The target is a PadR family transcriptional regulator from Planococcaceae.

Target sequence: MERSAMDGWPGDLRSGVLALAVLSQLKEPRNSANLIRILEQRGLLENFGTLAPMLRQLEKQKLLLGDWDGARDGPQKYYTLSEKGADTFSQMTEEWRKVAEELQKLIEGDGSDDID

Starting minibinder sequence: SLFEEARALRAADEAEDAGFPPEERFWRLIRRQLRLFGYIHAFVFDEPFDEAKVDRAVARLRQ

The predicted pose of the binder on its target:
Amino acid sequence: MERSAMDGWPGDLRSGVLALAVLSQLKEPRNSANLIRILEQRGLLENFGTLAPMLRQLEKQKLLLGDWDGARDGPQKYYTLSEKGADTFSQMTEEWRKVAEELQKLIEGDGSDDID
Amino acid sequence: SLFEEARALRAADEAEDAGFPPEERFWRLIRRQLRLFGYIHAFVFDEPFDEAKVDRAVARLRQ
């Protein structure tokens, strides 16, 4: 089993990262197989069994719209952000960015040679 | 709104940051990022937020 960078984090924190990642990928319609591939490739999906409950909960909260598309292998459910979902994702990323910007400033430091 | 509490907590933390040395400011920022993920989970699953989990995660990362 491949270890995640978030190994040892409380499950709720890992779940919060997954929610943000899922919303980020649903600006365009995608089915669960596509989401699994994308998220697994980026190391953001440790357990394939966690995605289905996450998608159900996001849909229950009206953050996602679900639509069934007829395919030759049977109908497939596609998800995309609702208007509420897009607004919620925007608020999540705004808060994330504000902290990330401060971290970047601290990491880069003042590159100034202004040493007293 | 949905994240009003998270925004208020961030603003309060930011007001105090200047009183900490750079190493502590780094960990305070890490804590704020982890807290945001906890709020996202609590919101999505309609569960109460548990700040102790965030504190434990920070403590583990600092070891």

All structures and effects on binding come from a structure prediction model, so they are presumably sensible estimates, but none has been measured.

## Variant 1: L9A+R10N

L9A+R10N, in the binder's first helix, reduces predicted binding relative to the starting design, which remains the parent. Binder Leu9 has no stable contact with the target, whereas Arg10 forms a salt bridge with target Glu95 and lies against the like-charged Lys98. The shorter, neutral asparagine cannot keep that bridge, but the variant has no reliable placement on the target, and either edit could be responsible.

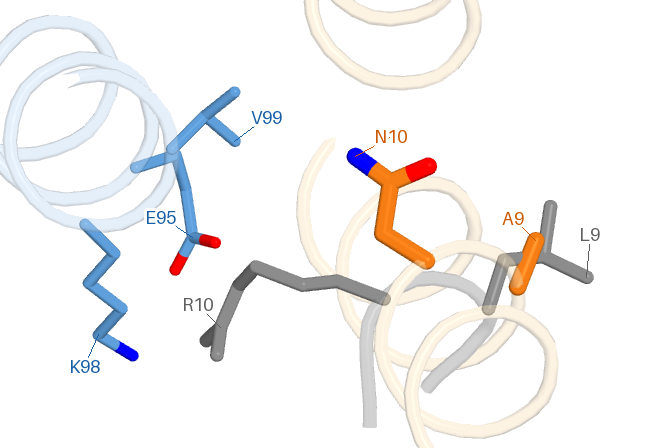
L9A+R10N near target Glu95, Lys98 and Val99, with old side chains in gray, new ones in orange and target residues in blue. The close-ups each come from a single predicted structure, whose polar contacts are dashed; a bond that most other predictions lack is treated as absent in the text.

## Variant 2: R7H+L36P

With R7H+L36P, the design is predicted to bind far worse. In the parent, binder Arg7 hydrogen-bonds to target Gln91 and touches Glu95, while binder Leu36, in the second helix, rests on target Glu95 and Trp96. The new contacts are uncertain. Proline probably distorts the helix that supplies most of the interface, and histidine may fall short of the arginine's partners.

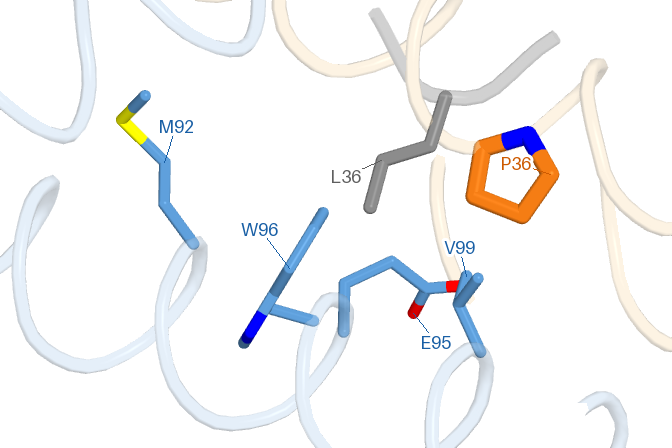
L36P beside target Met92, Glu95, Trp96 and Val99.

## Variant 3: F3M+H41N

Predicted binding is greatly reduced by F3M+H41N, and no dependable complex emerges. Binder Phe3 originally covers target Thr88, Gln91 and Met92, and binder His41, in the second helix, hydrogen-bonds to target Asp12 and Ser15. Asparagine is also polar but may be too short to reproduce those bonds, although its effect cannot be separated from the loss of the phenyl ring.

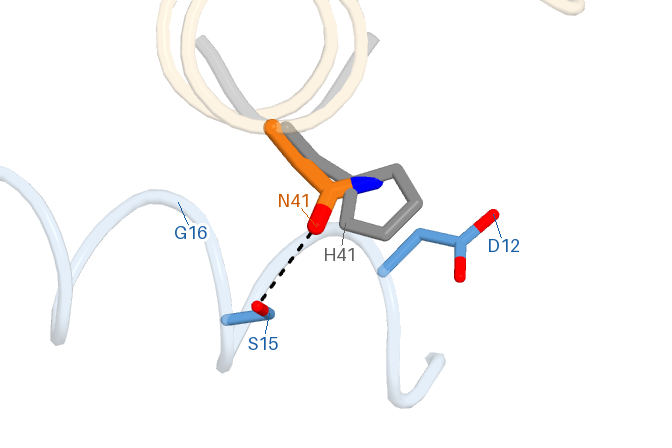
H41N with target Asp12, Ser15 and Gly16.

## Variant 4: F26M+F37D

F26M+F37D, both in the second helix, leaves predicted binding essentially unchanged and is not kept. Binder Phe26 touches target Leu103 and Leu106, of which methionine retains only Leu106. Binder Phe37 sits among target Trp9, Leu13, Gly16, Val17 and Trp96. Aspartate instead contacts target Leu13, Arg14, Gly16 and Trp96 and hydrogen-bonds to the backbone of Gly16 and Val17, while binder Ile40 gains target Leu20 and Trp96. These additions plausibly offset the lost aromatic packing.

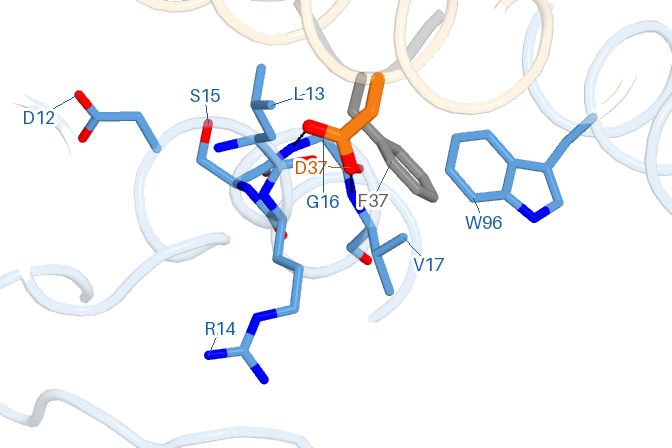
F37D among target residues Asp12 to Val17 and Trp96.

## Variant 5: R10N+K53R

The R10N+K53R variant is predicted to bind worse. In the parent's third helix, Lys53 lies against target Pro10 and forms a salt bridge with Asp12. Arginine preserves the charge, but the modelled arrangement is too uncertain to show whether the bridge survives. R10N has now accompanied two losses, which casts suspicion on it without isolating it.

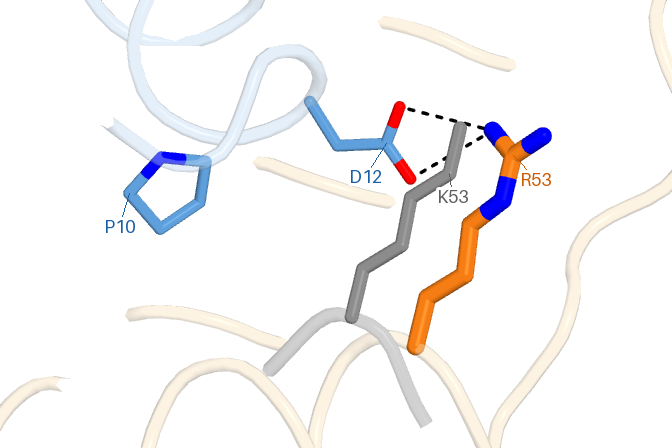
K53R next to target Pro10 and Asp12.

## Variant 6: S1T+F26S

S1T+F26S reduces predicted binding and leaves the binder's position unresolved. Binder Ser1, at the chain's tip, has no persistent partner, so the likelier cause is the removal of binder Phe26 from target Leu103 and Leu106. Methionine is tolerated here in variant 4, suggesting that these leucines need a nonpolar neighbour, though not necessarily a ring.

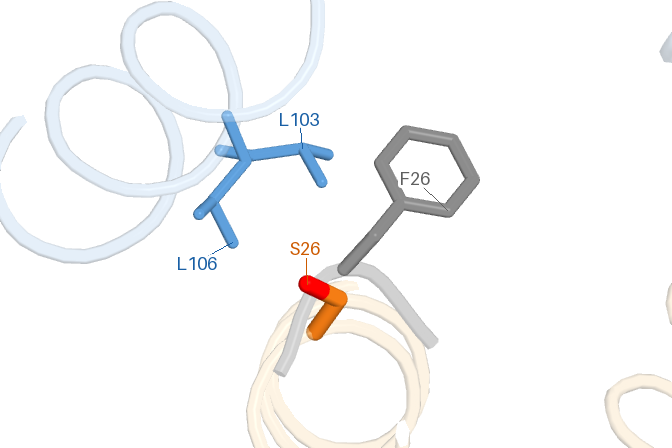
F26S opposite target Leu103 and Leu106.

## Variant 7: R32F+R60S

Predicted binding is about the same with R32F+R60S, and the parent is retained. At binder position 32, in the second helix, phenylalanine leans on target Val99 as arginine does, so this contact seems to require only a hydrocarbon surface. In the third helix, Ser60 gives up the arginine's hydrogen bond to the backbone of target Gly8. Binder Leu29 also loses target Leu106, with no evident net cost.

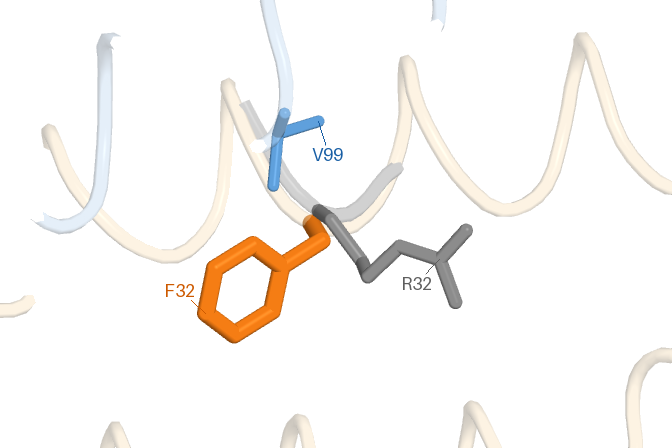
R32F against target Val99.

## Variant 8: I40E+R56E

I40E+R56E yields a design predicted to bind worse. Binder Ile40, in the second helix, fits against target Gly16 and Met92, while binder Arg56, in the third, makes no lasting contact. No trustworthy structure is available for the variant, but placing a carboxylate against this nonpolar surface probably carries a cost in lost hydration.

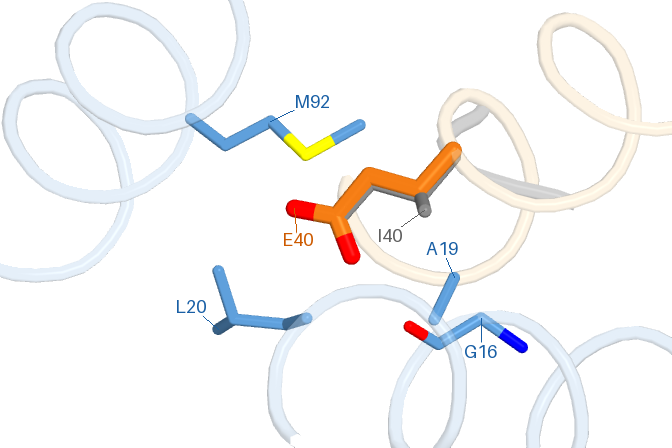
I40E near target Gly16, Ala19, Leu20 and Met92.

## Variant 9: F20L+H41N

With F20L+H41N, predicted binding is sharply reduced, and the binder cannot be placed with confidence. Binder Phe20 is a loop residue without a regular target partner. Both variants containing H41N thus suffer large losses alongside different companion edits, which suggests that the histidine's fit against target Asp12 and Ser15 matters.

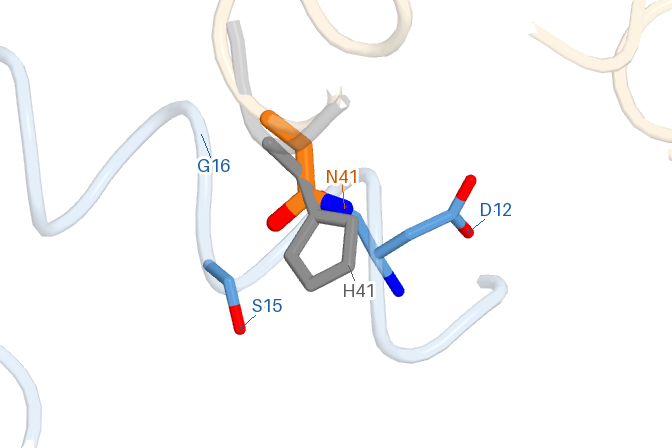
H41N facing target Asp12, Ser15 and Gly16.

## Variant 10: F43L+K53S

With F43L+K53S, predicted binding is greatly improved, and this variant becomes the parent. Binder position 43, in the second helix, only grazes target Gln61, Leu63 and Thr88 with either side chain, and leucine drops a marginal contact with Met92. Binder Ser53 stays against target Pro10 and replaces the lysine's salt bridge to Asp12 with a hydrogen bond.

A short hydroxyl side chain may suit this spot better than a long, flexible one. However, the edits are not tested separately, and the contacts hardly explain so large a gain: binder Val44 loses a backbone hydrogen bond to target Gln61, and binder Asp50 merely replaces Glu47 as the like charge near target Asp12.

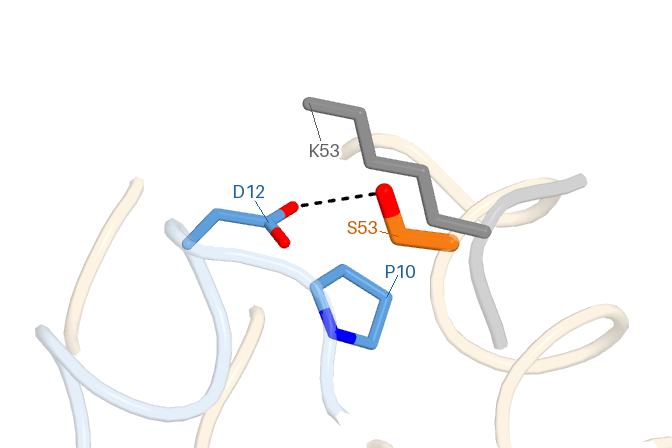
K53S beside target Pro10 and Asp12.

## Variant 11: F3V+R10L

F3V+R10L leaves predicted binding roughly unchanged and is not carried forward. Binder Val3 keeps target Gln91 and Met92 but no longer reaches Thr88. Binder Leu10 forfeits the salt bridge to target Glu95 and finds no stable substitute. The bridge therefore appears dispensable in this setting, and the earlier losses with R10N may reflect asparagine's poor helix propensity or the accompanying edits.

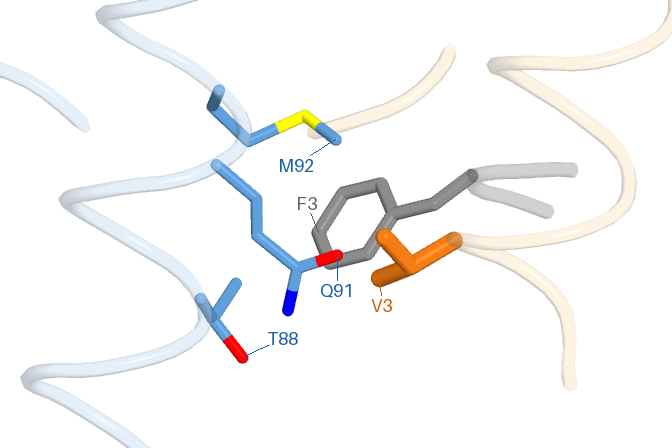
F3V with target Thr88, Gln91 and Met92.

## Variant 12: F3L+A57W

The F3L+A57W variant is predicted to bind better and takes over as the parent. In the binder's third helix, Ala57 scarcely reaches target Pro10 and Leu13, whereas tryptophan spreads across Gly8, Trp9, Pro10 and Leu13. Binder Leu34 also gains target Leu13, although binder Ser53 and Arg60 cease to lie against target Pro10 and Gly8, respectively. Binder Leu3 keeps the same partners as valine in variant 11, so the broad indole ring is the more probable source of the gain.

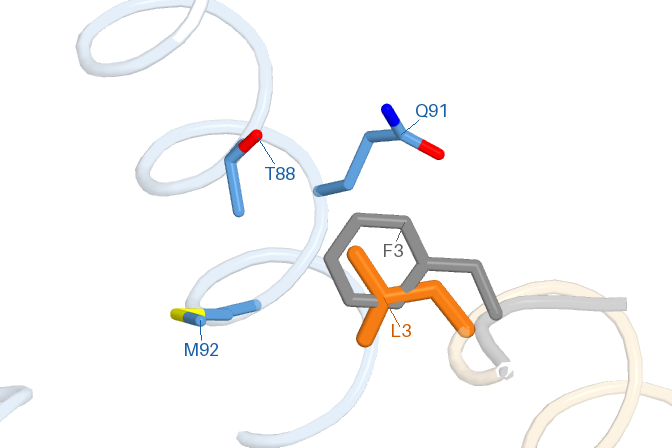
F3L alongside target Thr88, Gln91 and Met92.

## Variant 13: R25P+Q33L

R25P+Q33L, in the second helix, strongly reduces predicted binding. Binder Leu33 still touches target Trp96 and Val99 but cannot make the glutamine's hydrogen bond to the Trp96 backbone. Binder position 25 only brushes target Leu106 before and after, though proline could alter the helix. Binder Leu3 and Arg7 also lose contacts with target Gln91, and new contacts with target Asp12 evidently do not compensate. The glutamine may help hold the two proteins in register.

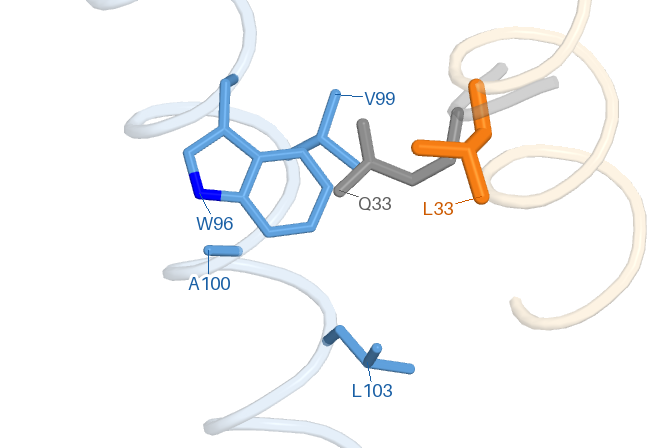
Q33L near target Trp96, Val99, Ala100 and Leu103.

## Variant 14: E47V+R60V

Predicted binding is improved by E47V+R60V, and both edits pass into the parent. Neither binder position, 47 in a loop or 60 in the third helix, consistently touches the target before or after the change. The only addition is distant packing of binder Arg10 against target Glu95, so the contacts offer no clear explanation.

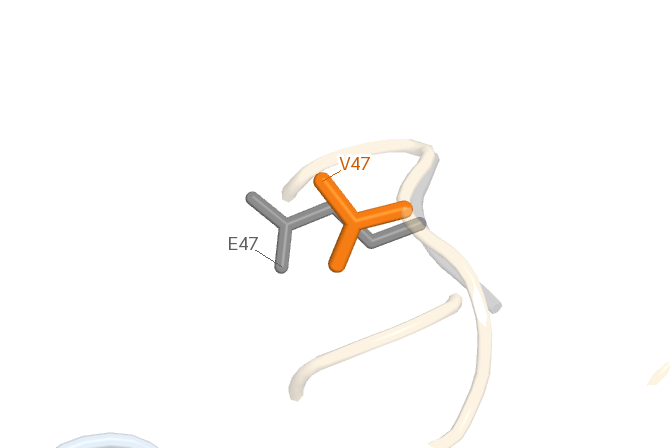
E47V, with no target residue close enough to be drawn.

## Variant 15: G38A+W57A

G38A+W57A is predicted to bind much worse, with no well-defined complex. Alanine at binder position 57 removes the ring that covers target Gly8, Trp9, Pro10 and Leu13. Yet earlier parents dock with Ala57, so G38A may contribute: binder Gly38, in the second helix, lies just within reach of target Leu13 and may have little room for a methyl group.

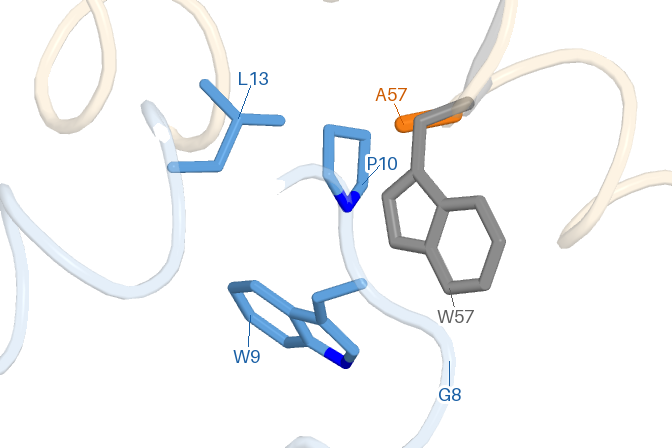
W57A laid onto the parent's pose, with target Gly8, Trp9, Pro10 and Leu13.

## Variant 16: R7K+F37G

For R7K+F37G, predicted binding is greatly reduced and the docking is unreliable. In the parent, binder Arg7 hydrogen-bonds to target Gln91 and pairs with Glu95, and lysine may not manage both. Binder Phe37 rests on target Gly16, Val17 and Trp96. Glycine offers neither that packing nor the side-chain hydrogen bonds of aspartate in variant 4, and it may also loosen the helix.

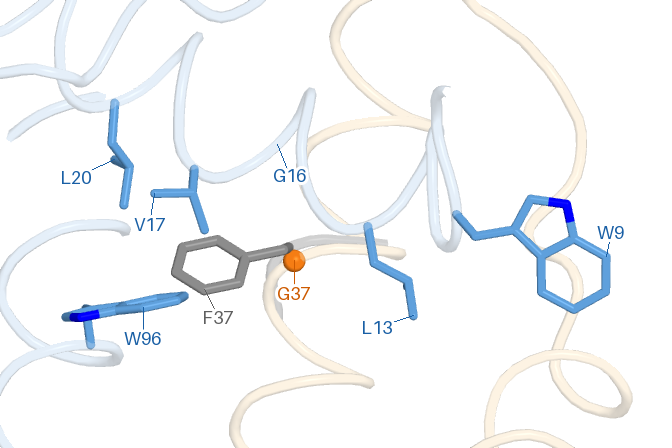
F37G among target Trp9, Leu13, Gly16, Val17, Leu20 and Trp96.

## Variant 17: L36Y+S53N

The design carrying L36Y+S53N is predicted to bind far worse. Tyrosine may be too bulky where binder Leu36 meets target Glu95 and Trp96, and asparagine may disturb the hydrogen bond from binder Ser53 to target Asp12. Without a credible bound structure, neither explanation can be preferred.

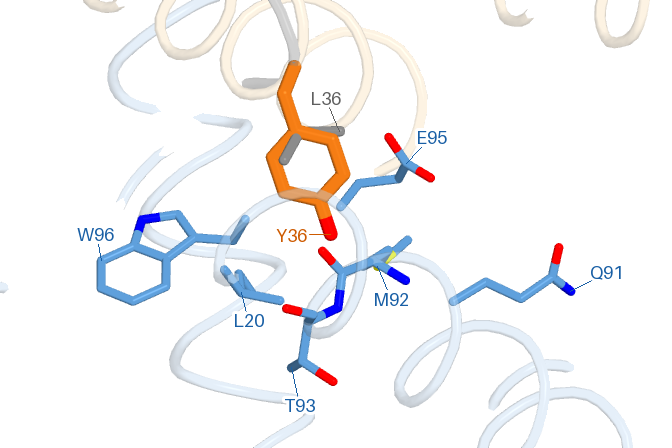
L36Y superimposed on the parent's pose, near target Leu20, Met92, Glu95 and Trp96.

## Variant 18: R10K+F26P

R10K+F26P reduces predicted binding by a wide margin, and the parent stands. Lysine conserves the charge that binder Arg10 presents to target Glu95, at a position where even leucine is tolerated. The new contacts cannot be established, but proline seems the likelier cause, since it removes binder Phe26 from target Leu103 and may strain the second helix.

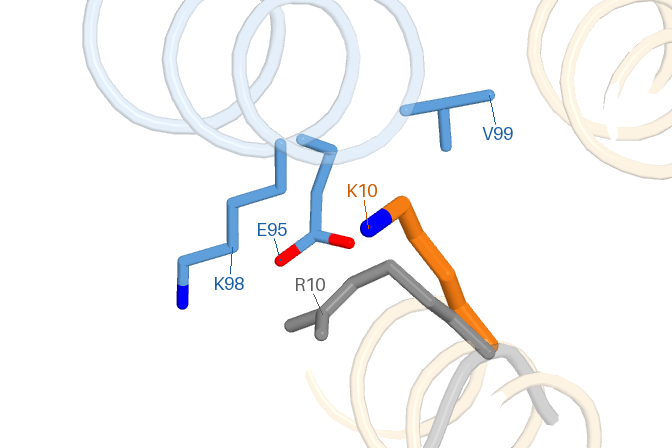
R10K laid onto the parent's pose, with target Glu95, Lys98 and Val99.

## The final design and the target's preferences

The best design is variant 14, which carries F3L+F43L+E47V+K53S+A57W+R60V and is predicted to bind far better than the starting design, with a confidently modelled interface.

Final sequence: SLLEEARALRAADEAEDAGFPPEERFWRLIRRQLRLFGYIHALVFDVPFDEASVDRWVAVLRQ

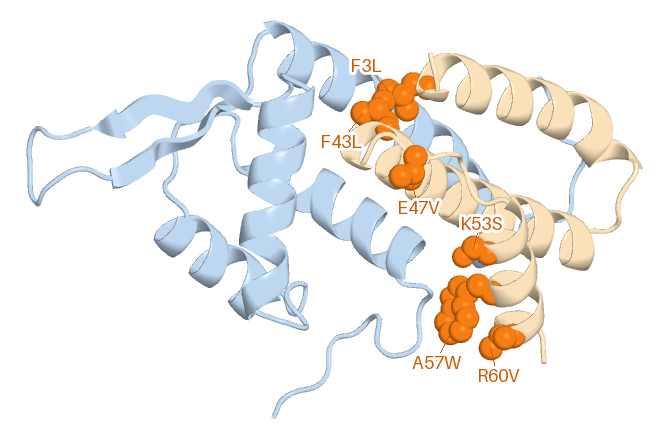
The final complex, with the target in pale blue, the binder in pale orange and side chains that differ from the start as orange spheres.

The predictions favor a binder whose second helix presents a mostly nonpolar face. Binder Phe26, Leu29 and Ile30 gather around target Leu103, binder Leu36 and Phe37 meet target Trp96, and binder Ile40 covers target Gly16 and Met92. At the end of the helix, binder Val44 and Phe45 reach target Met54, Gln57 and Leu58. Two polar binder residues on this face appear worth preserving: Gln33, bonded to the backbone of target Trp96, and His41, bonded to target Ser15.

On the flanks, the favored designs have a small hydrogen-bonding serine at binder position 53 for target Asp12, a large aromatic at 57 for the target's Gly8 to Pro10 loop, and arginine at 7 for target Gln91 and Glu95. Binder position 3 accepts valine or leucine, 32 and 60 do not seem to need a charge, and 37 tolerates an aspartate that bonds to the target backbone.

Because all edits come in pairs, the cautions are inferences. In the binder, the predictions disfavor proline in the second helix, serine at 26, leucine at 33, tyrosine at 36, glycine at 37, a negative charge at 40, and asparagine at 10, 41 or 53.